# Minibinder design against UDP-4-amino-4,6-dideoxy-N-acetyl-beta-L-altrosamine N-acetyltransferase

Target sequence: MIQLHNFTTLDVSQKELILSWRNHPTVRKWMINDNEISLEEHLHFIDLLGTKTNSCYCLVQNESQYIGVINLTHIHNNSAELGIYANPDMRGVGSVLMTALIDYASTLGISHLVANVFITNVRAQKLYQKFEFTEIRRIESNKKKMMTLERKL

Starting binder: MDKEEELKTLNQEEFDDFMDRQIFSGQGYGIKSIMKIAAKVAKKSPKVRKNFEKFLKENPLMKFYKKLL

Predicted structure:
Amino acid sequence: MIQLHNFTTLDVSQKELILSWRNHPTVRKWMINDNEISLEEHLHFIDLLGTKTNSCYCLVQNESQYIGVINLTHIHNNSAELGIYANPDMRGVGSVLMTALIDYASTLGISHLVANVFITNVRAQKLYQKFEFTEIRRIESNKKKMMTLERKL
Amino acid sequence: MDKEEELKTLNQEEFDDFMDRQIFSGQGYGIKSIMKIAAKVAKKSPKVRKNFEKFLKENPLMKFYKKLL
Repeated sequence: MIQLHNFTTLDVSQKELILSWRNHPTVRKWMINDNEISLEEHLHFIDLLGTKTNSCYCLVQNESQYIGVINLTHIHNNSAELGIYANPDMRGVGSVLMTALIDYASTLGISHLVANVFITNVRAQKLYQKFEFTEIRRIESNKKKMMTLERKL
Repeated sequence: MDKEEELKTLNQEEFDDFMDRQIFSGQGYGIKSIMKIAAKVAKKSPKVRKNFEKFLKENPLMKFYKKLL
């Protein structure tokens, strides 16, 4: 059974857990901001999420295990940008996370998803392709080359 | 366009939107990074300083970043 826990409802131990995932080298290297995030900045970001209506971040639980994070940002006109990162101690959870994200987006009335991914992140590109995302452009952000993919739900 | 050059071209509404997009990116957190960049440009541009100070005033949770100026 999949459960979604909005970041704004997390307890301290859950907030620290997702920070440890976000800062793990195998996760962090794929972020536009690849610096370590301090606990202070992390807690501040979560507080700011409480003031937003067009962005949501969720901790994903499968049965008794926390398996990763999903997010939908810049929700506007049934469209949103997505993000996903897995618990770095687990393998093979990308498809479960993507399924949970797509289902959640559908409950919000979202019919168009956009993802930005580094050209070098082949694993994430394969996951998006598996879920019927298609490349629509290439962009550069902070001197790093990325592609934008989209899917209509 | 790099972020420093873009900031110099923005009116207040565009500045506020740009900051929000940097902070709530789908790939990650950007609060400290964008605040440092905005403060750097604000020190050299009265227009950006005005935009940044108003943004901070209207966003109390970010107000302490004014010290970067």

All structures and outcomes here were computed by a model, and none was confirmed by experiment.

## R21T + F24L + Y29T

By the model, this mutant was less likely to bind than the starting design, the first incumbent. Binder R21 had rested on target H74, and binder F24 on target F45, L48, L49 and K52. The binder's loop residue Y29 had lain against target I37 and F45 and hydrogen-bonded to H42. All three side chains became smaller and the mutant could not be placed reliably, leaving their separate effects unclear.

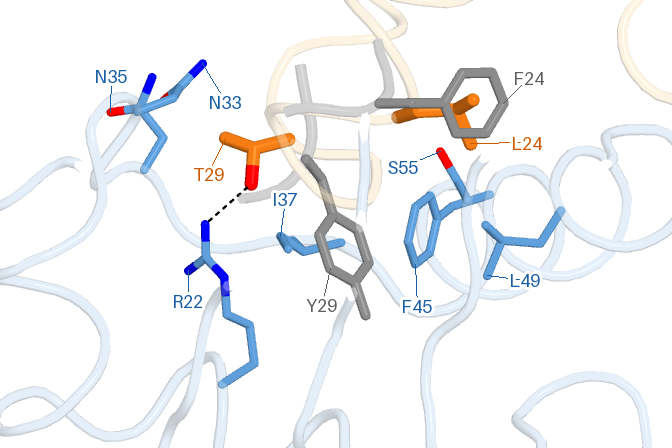
F24L and Y29T near target I37, F45 and L49, with old side chains gray, new ones orange and target residues blue. Here and below, any dashes link polar atoms that lie close in one sampled model; a bond that most other predictions lack is treated as absent in the text.

## F24K

Lysine alone made predicted binding far less likely. Binder F24, in helix 2, had covered a largely hydrophobic patch, and no dependable pose emerged without it. A positive charge probably suited neither the target's leucines nor its like-charged K52.

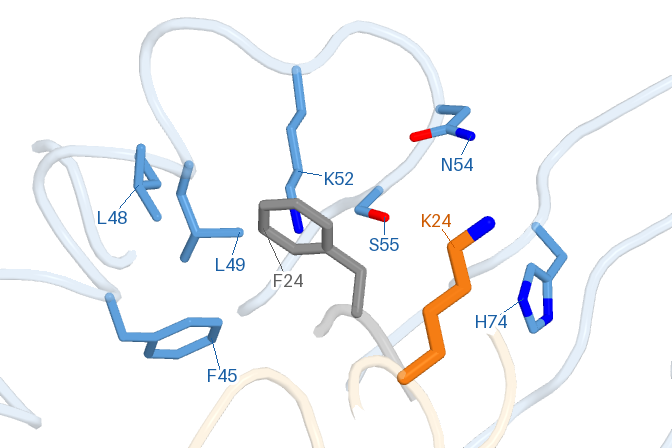
F24K beside target F45, L48, L49 and K52.

## F24L

The model rated this mutant less likely to bind, a milder setback than lysine, and its placement was uncertain. Leucine kept the hydrophobic character but presumably could not cover target F45, L48 and L49 as a broad ring did. This substitution alone could have accounted for the earlier triple mutant's decline.

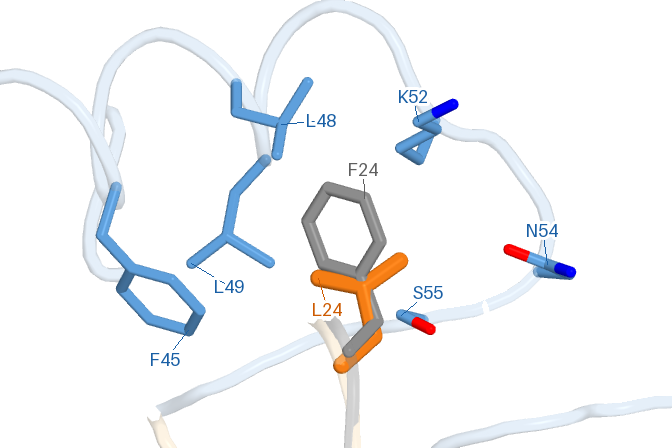
F24L with target F45, L48, L49 and K52.

## F24N

With asparagine, the modelled chance of binding fell steeply. The binder found no settled position. A short amide would give up the ring's nonpolar surface and bring polar groups against the target's leucines, which may explain why it fared worse than leucine.

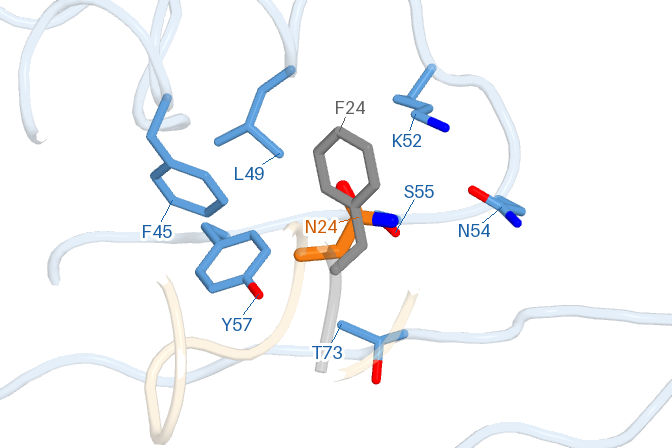
F24N near target F45, L49 and Y57.

## D20V + Y29I + M62F

This combination was far less likely to bind, by the model. Valine removed the charge behind binder D20's salt bridge to target K52, isoleucine lacked Y29's hydrogen bond to target H42, and phenylalanine put a rigid ring where binder M62 had met target L48. With no trustworthy pose, the loss could not be assigned among them.

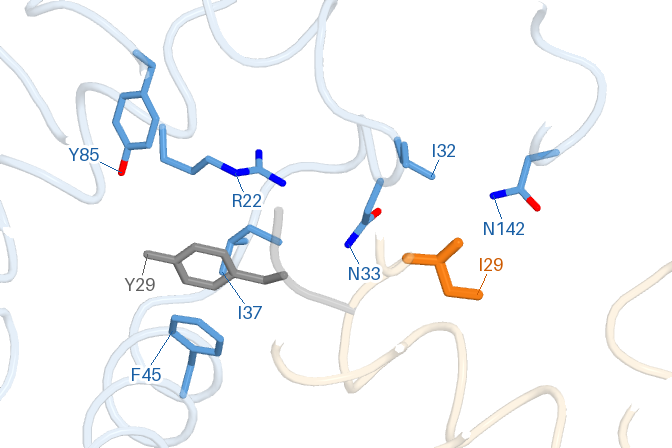
Y29I, laid onto the earlier design's pose, near target I32, I37 and F45.

## D20P + F24A

The model judged this pair much less likely to bind. Alanine stripped the ring from the hydrophobic patch, while proline removed the salt bridge to target K52 and may have distorted the binder's helix 2. Either could explain why no clear complex was predicted.

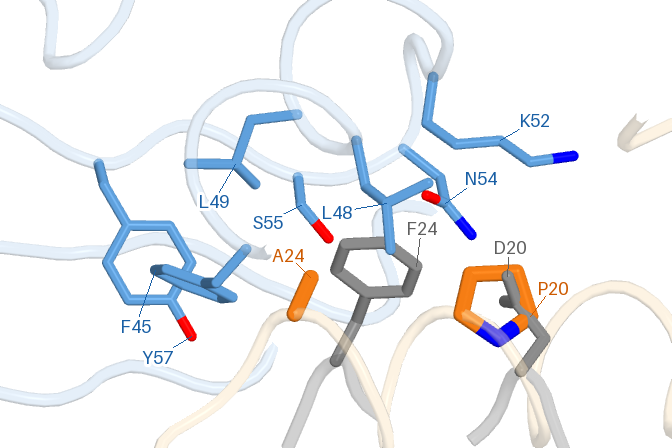
D20P and F24A near target F45, L49 and K52.

## L61Y

Tyrosine left the predicted likelihood of binding about the same, and the incumbent stayed. Binder L61, in helix 5, had packed against target D47 and L48, with a backbone hydrogen bond to H44. Tyrosine kept the packing and reached target T51 but lost that bond. Small gains elsewhere, including binder I23 against target F45, brought no net benefit.

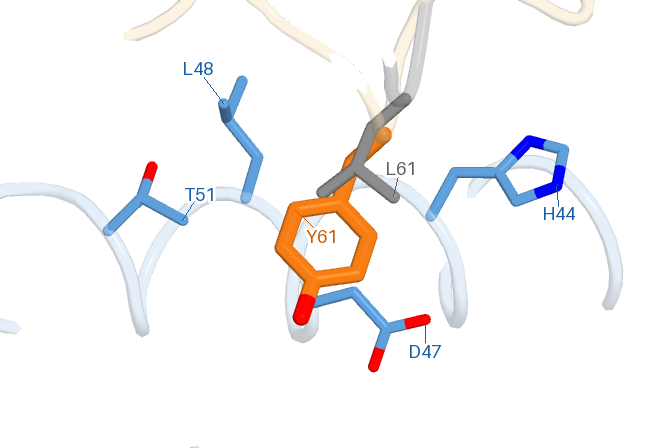
L61Y beside target H44, D47, L48 and T51.

## R21K

This mutant was about as likely to bind as the incumbent, by the model, and was not kept. Lysine lay against target H74 as arginine had, suggesting that either long, basic side chain could serve at this helix 2 position.

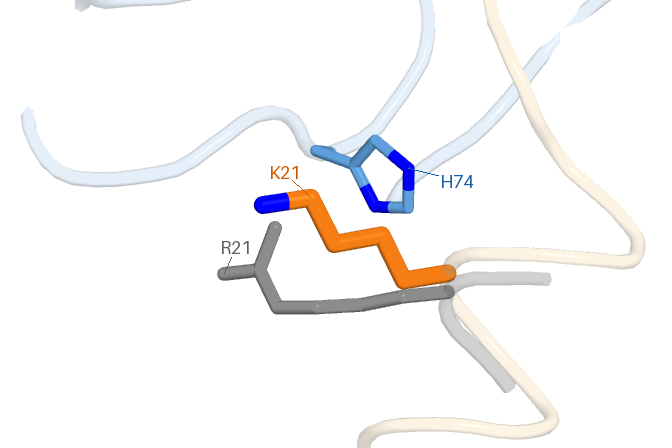
R21K against target H74.

## S25L + Q27K + Y29H

Binding became far less likely in the model. In the binder's loop, S25 had made a backbone hydrogen bond to target Y57, and Q27 had touched target I32 and bonded to the backbone of N116. The substitutions changed the polarity of both and shrank the ring at 29. The resulting pose was too uncertain to show which mattered.

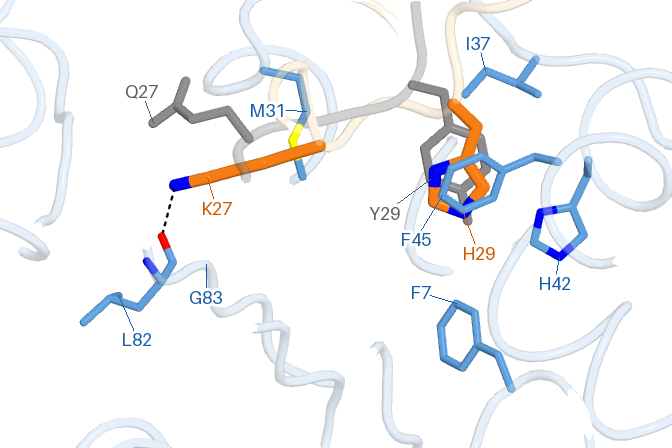
Q27K and Y29H near target M31, H42, F45 and G83.

## F24R

Arginine also left the binder much less likely to bind, by the model, and without a reliable placement. Its flat guanidinium group evidently could not stand in for phenylalanine, probably because it brought charge to the same hydrophobic patch as lysine had.

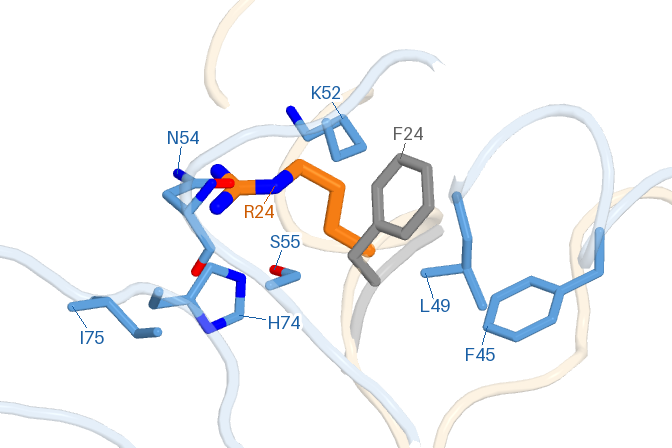
F24R, laid onto the earlier design's pose, near target F45, L49 and K52.

## S33K + M62L + F64K

The model found this mutant more likely to bind, and it became the incumbent. In helix 5, binder K64 kept phenylalanine's contact with target H44 and added a salt bridge to E40, while binder L62 met target L48 as methionine had. Binder K33, in helix 3, only grazed target N33 and N35, where serine had made no lasting contact. Binder D20 and I31 also gained hydrogen bonds, to target H74 and E41 respectively. The new charge pair was a plausible contributor, but no substitution was tested alone.

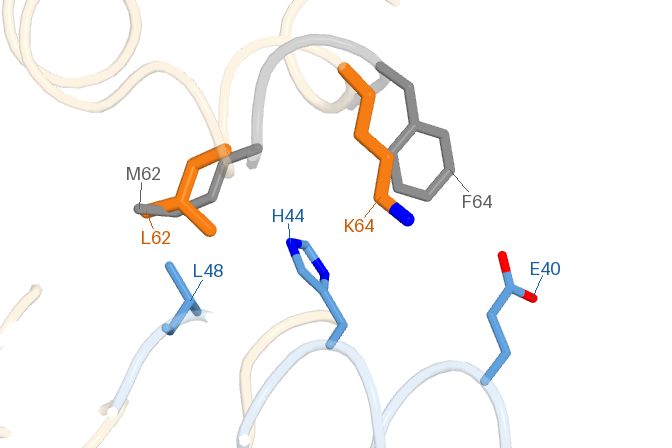
M62L and F64K with target E40, H44 and L48.

## F24S + I31D + K64S

Against the new incumbent, these substitutions made modelled binding far less likely, and no firm pose remained. The serines removed the binder's ring at 24 and its salt bridge to target E40. Aspartate put a negative charge near target E41, where binder I31 had packed against target H44, F45 and L48. Each was a credible liability.

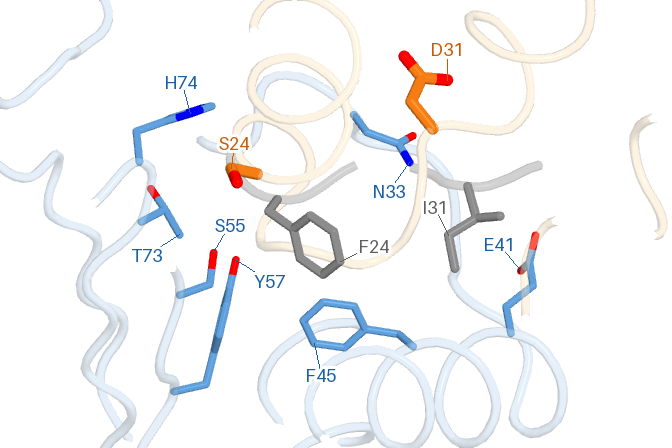
F24S and I31D near target E41, F45 and Y57.

## F24R + K33Y

The predicted chance of binding dropped sharply, and the model could not settle on a complex. Binder K33 had contributed little contact, whereas F24R had already been costly alone. Arginine was therefore the likelier cause, and tyrosine's effect stayed unknown.

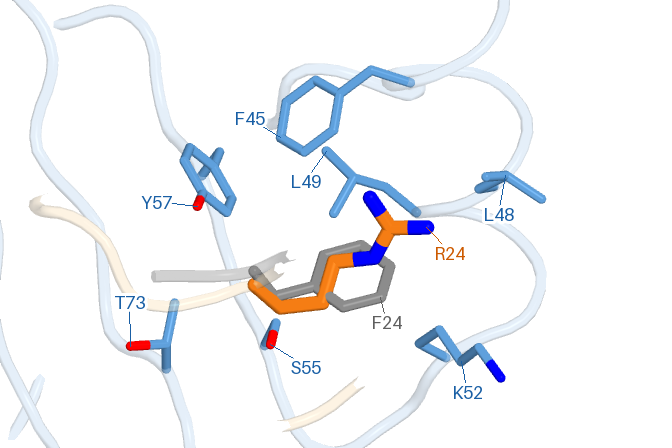
F24R among target F45, L48, L49 and K52.

## G28Q + I31A

This pair was more likely to bind, by the model, and took over as the incumbent. Binder G28 had only skimmed the target, whereas glutamine packed against target I32 and made a backbone hydrogen bond to N33. In helix 3, alanine gave up binder I31's contacts except for a light touch on target L48. Binder D17 and R21 gained hydrogen bonds to target H74, while D20 lost its own and binder F24 left target F45. These mixed changes did not reveal which substitution helped.

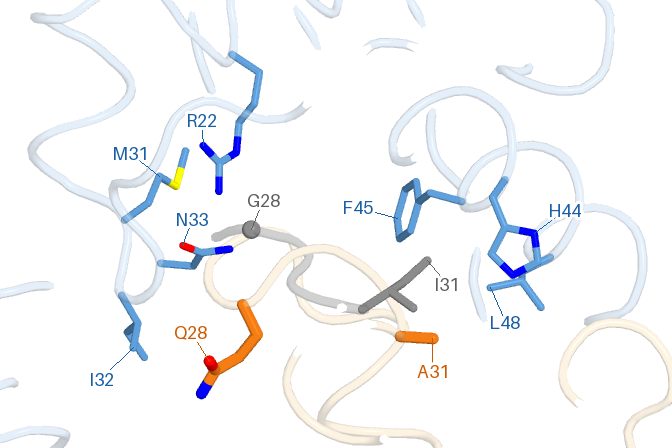
G28Q and I31A near target I32, N33, F45 and L48.

## D17E

The model saw essentially no change in the likelihood of binding, so aspartate stayed. In the binder's helix 2, the longer glutamate still lay against target H74 but no longer hydrogen-bonded to it, suggesting that this bond mattered little.

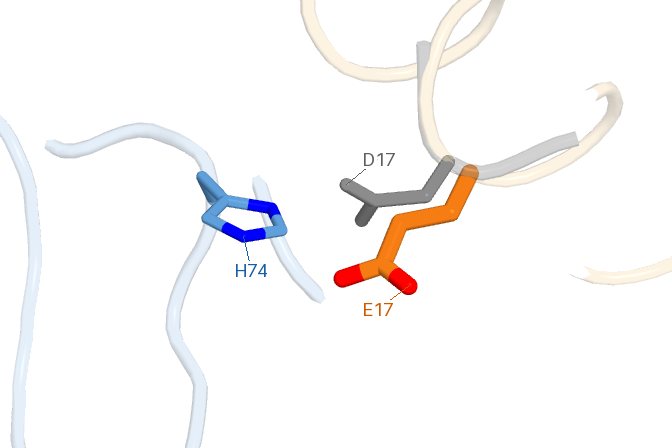
D17E beside target H74.

## Q28G

Restoring glycine made the binder far more likely to bind, by the model, and gave a new incumbent. Binder residue 28 traded its contacts with target I32 and N33 for a backbone hydrogen bond to Y57. The loop rearranged: G26 and Q27 lost backbone bonds, while S25 and Q27 gained hydrogen bonds to target T73 and N71. Binder F24 also returned to target F45.

This mutant differed from the S33K + M62L + F64K design only by I31A, so the advance over that design belonged to alanine. The smaller side chain may have let the loop seat better.

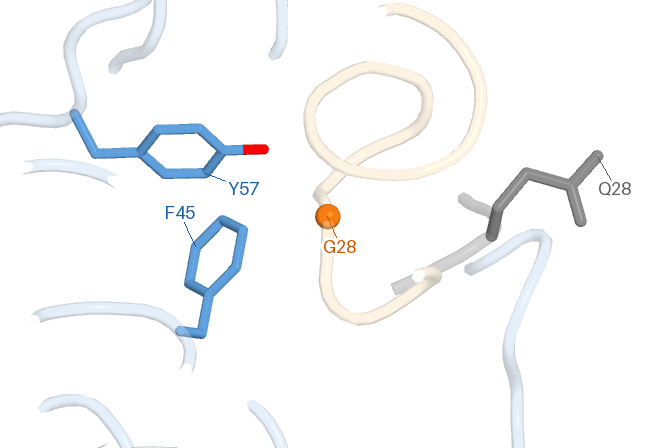
Q28G near target F45 and Y57, with the old binder laid onto the new pose.

## G28V

Valine lowered the predicted likelihood of binding. Like glutamine, it touched target I32 and bonded through its backbone to N33, and again the binder lacked the F24 contact with target F45 and the S25 bond to target T73. Two unlike side chains producing this arrangement suggested that the better one needed glycine's small size or backbone freedom.

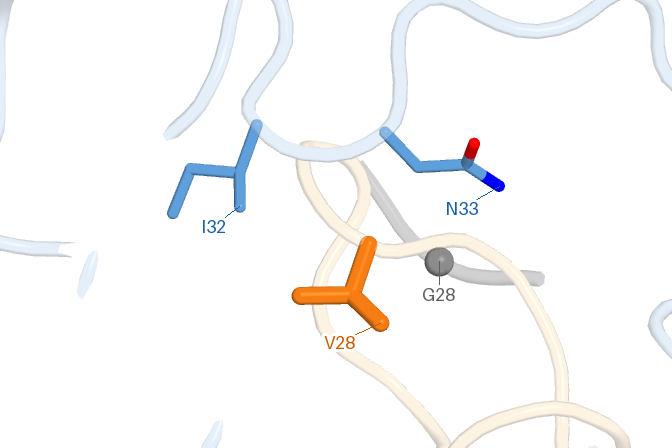
G28V beside target I32 and N33, with the old binder laid onto the new pose.

## L61F

By the model, this mutant was much less likely to bind. Leucine had packed against target D47 and L48, and phenylalanine yielded no dependable pose. Size alone was a poor explanation, since tyrosine had been tolerated in the starting design. The missing hydroxyl or the intervening substitutions might have mattered, but the contacts did not say.

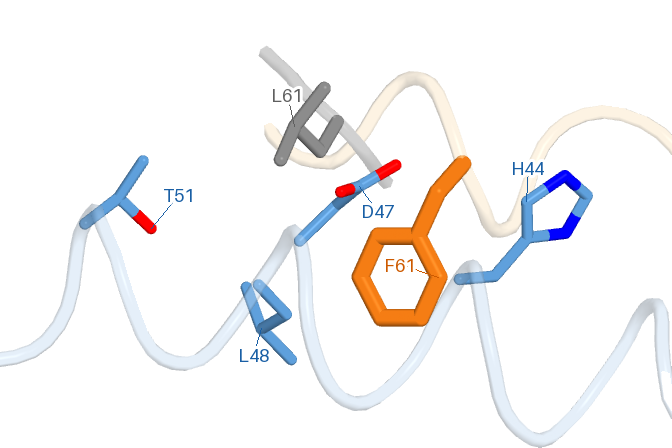
L61F near target H44, D47, L48 and T51.

## Y29F

Removing this hydroxyl made binding far less likely in the model. Binder Y29 had packed against target R22, I37, H42 and F45 and hydrogen-bonded to H42. Phenylalanine kept the backbone bond to target N33 but lay against I32 and N142 instead, and binder S25 lost its bond to target T73. The hydroxyl probably held the ring, and with it the loop, in place.

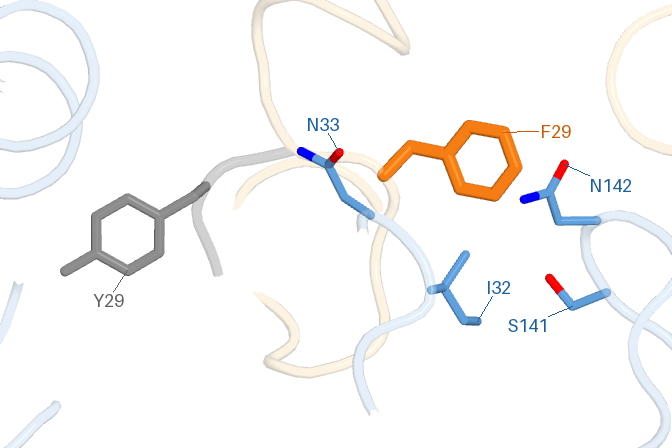
Y29F near target I32, N33 and N142, with the old binder laid onto the new pose.

## The final design

The best design came from the Q28G step and carried I31A + S33K + M62L + F64K relative to the start. By the model, it was far more likely to bind than the starting design, and its interface was predicted with confidence.

Final binder: MDKEEELKTLNQEEFDDFMDRQIFSGQGYGAKKIMKIAAKVAKKSPKVRKNFEKFLKENPLLKKYKKLL

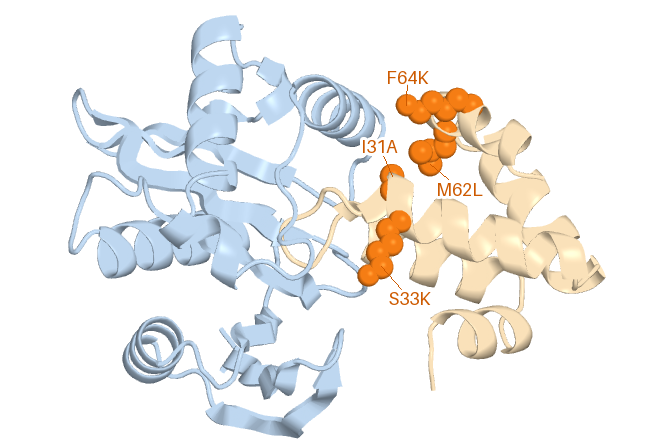
The whole final complex, with the target pale blue, the binder pale orange and side chains that differ from the start as orange spheres.

## What this target wants

The predictions favored two aromatic anchors on the binder: phenylalanine at 24, against target F45, L48, L49 and K52, and tyrosine at 29, hydrogen-bonded to target H42. Between them, they favored glycine at 28, in a loop whose S25 and Q27 bonded to target T73 and N71. Just beyond, alanine at 31 did better than isoleucine despite making less contact.

Evidence at the edges was weaker. Binder D17 and R21 met target H74, and each tolerated a like-charged replacement when tested. Binder D20 paired with target K52 but was never changed alone. Binder leucines 61 and 62 covered target L48, and K64 rested on target H44, although its salt bridge to E40 was absent from the final complex. Binder K33, L62 and K64 were supported only as a group.

The predictions argued against smaller, polar or charged residues at binder position 24, glutamine or valine at 28, loss of the hydroxyl at 29, and phenylalanine at 61.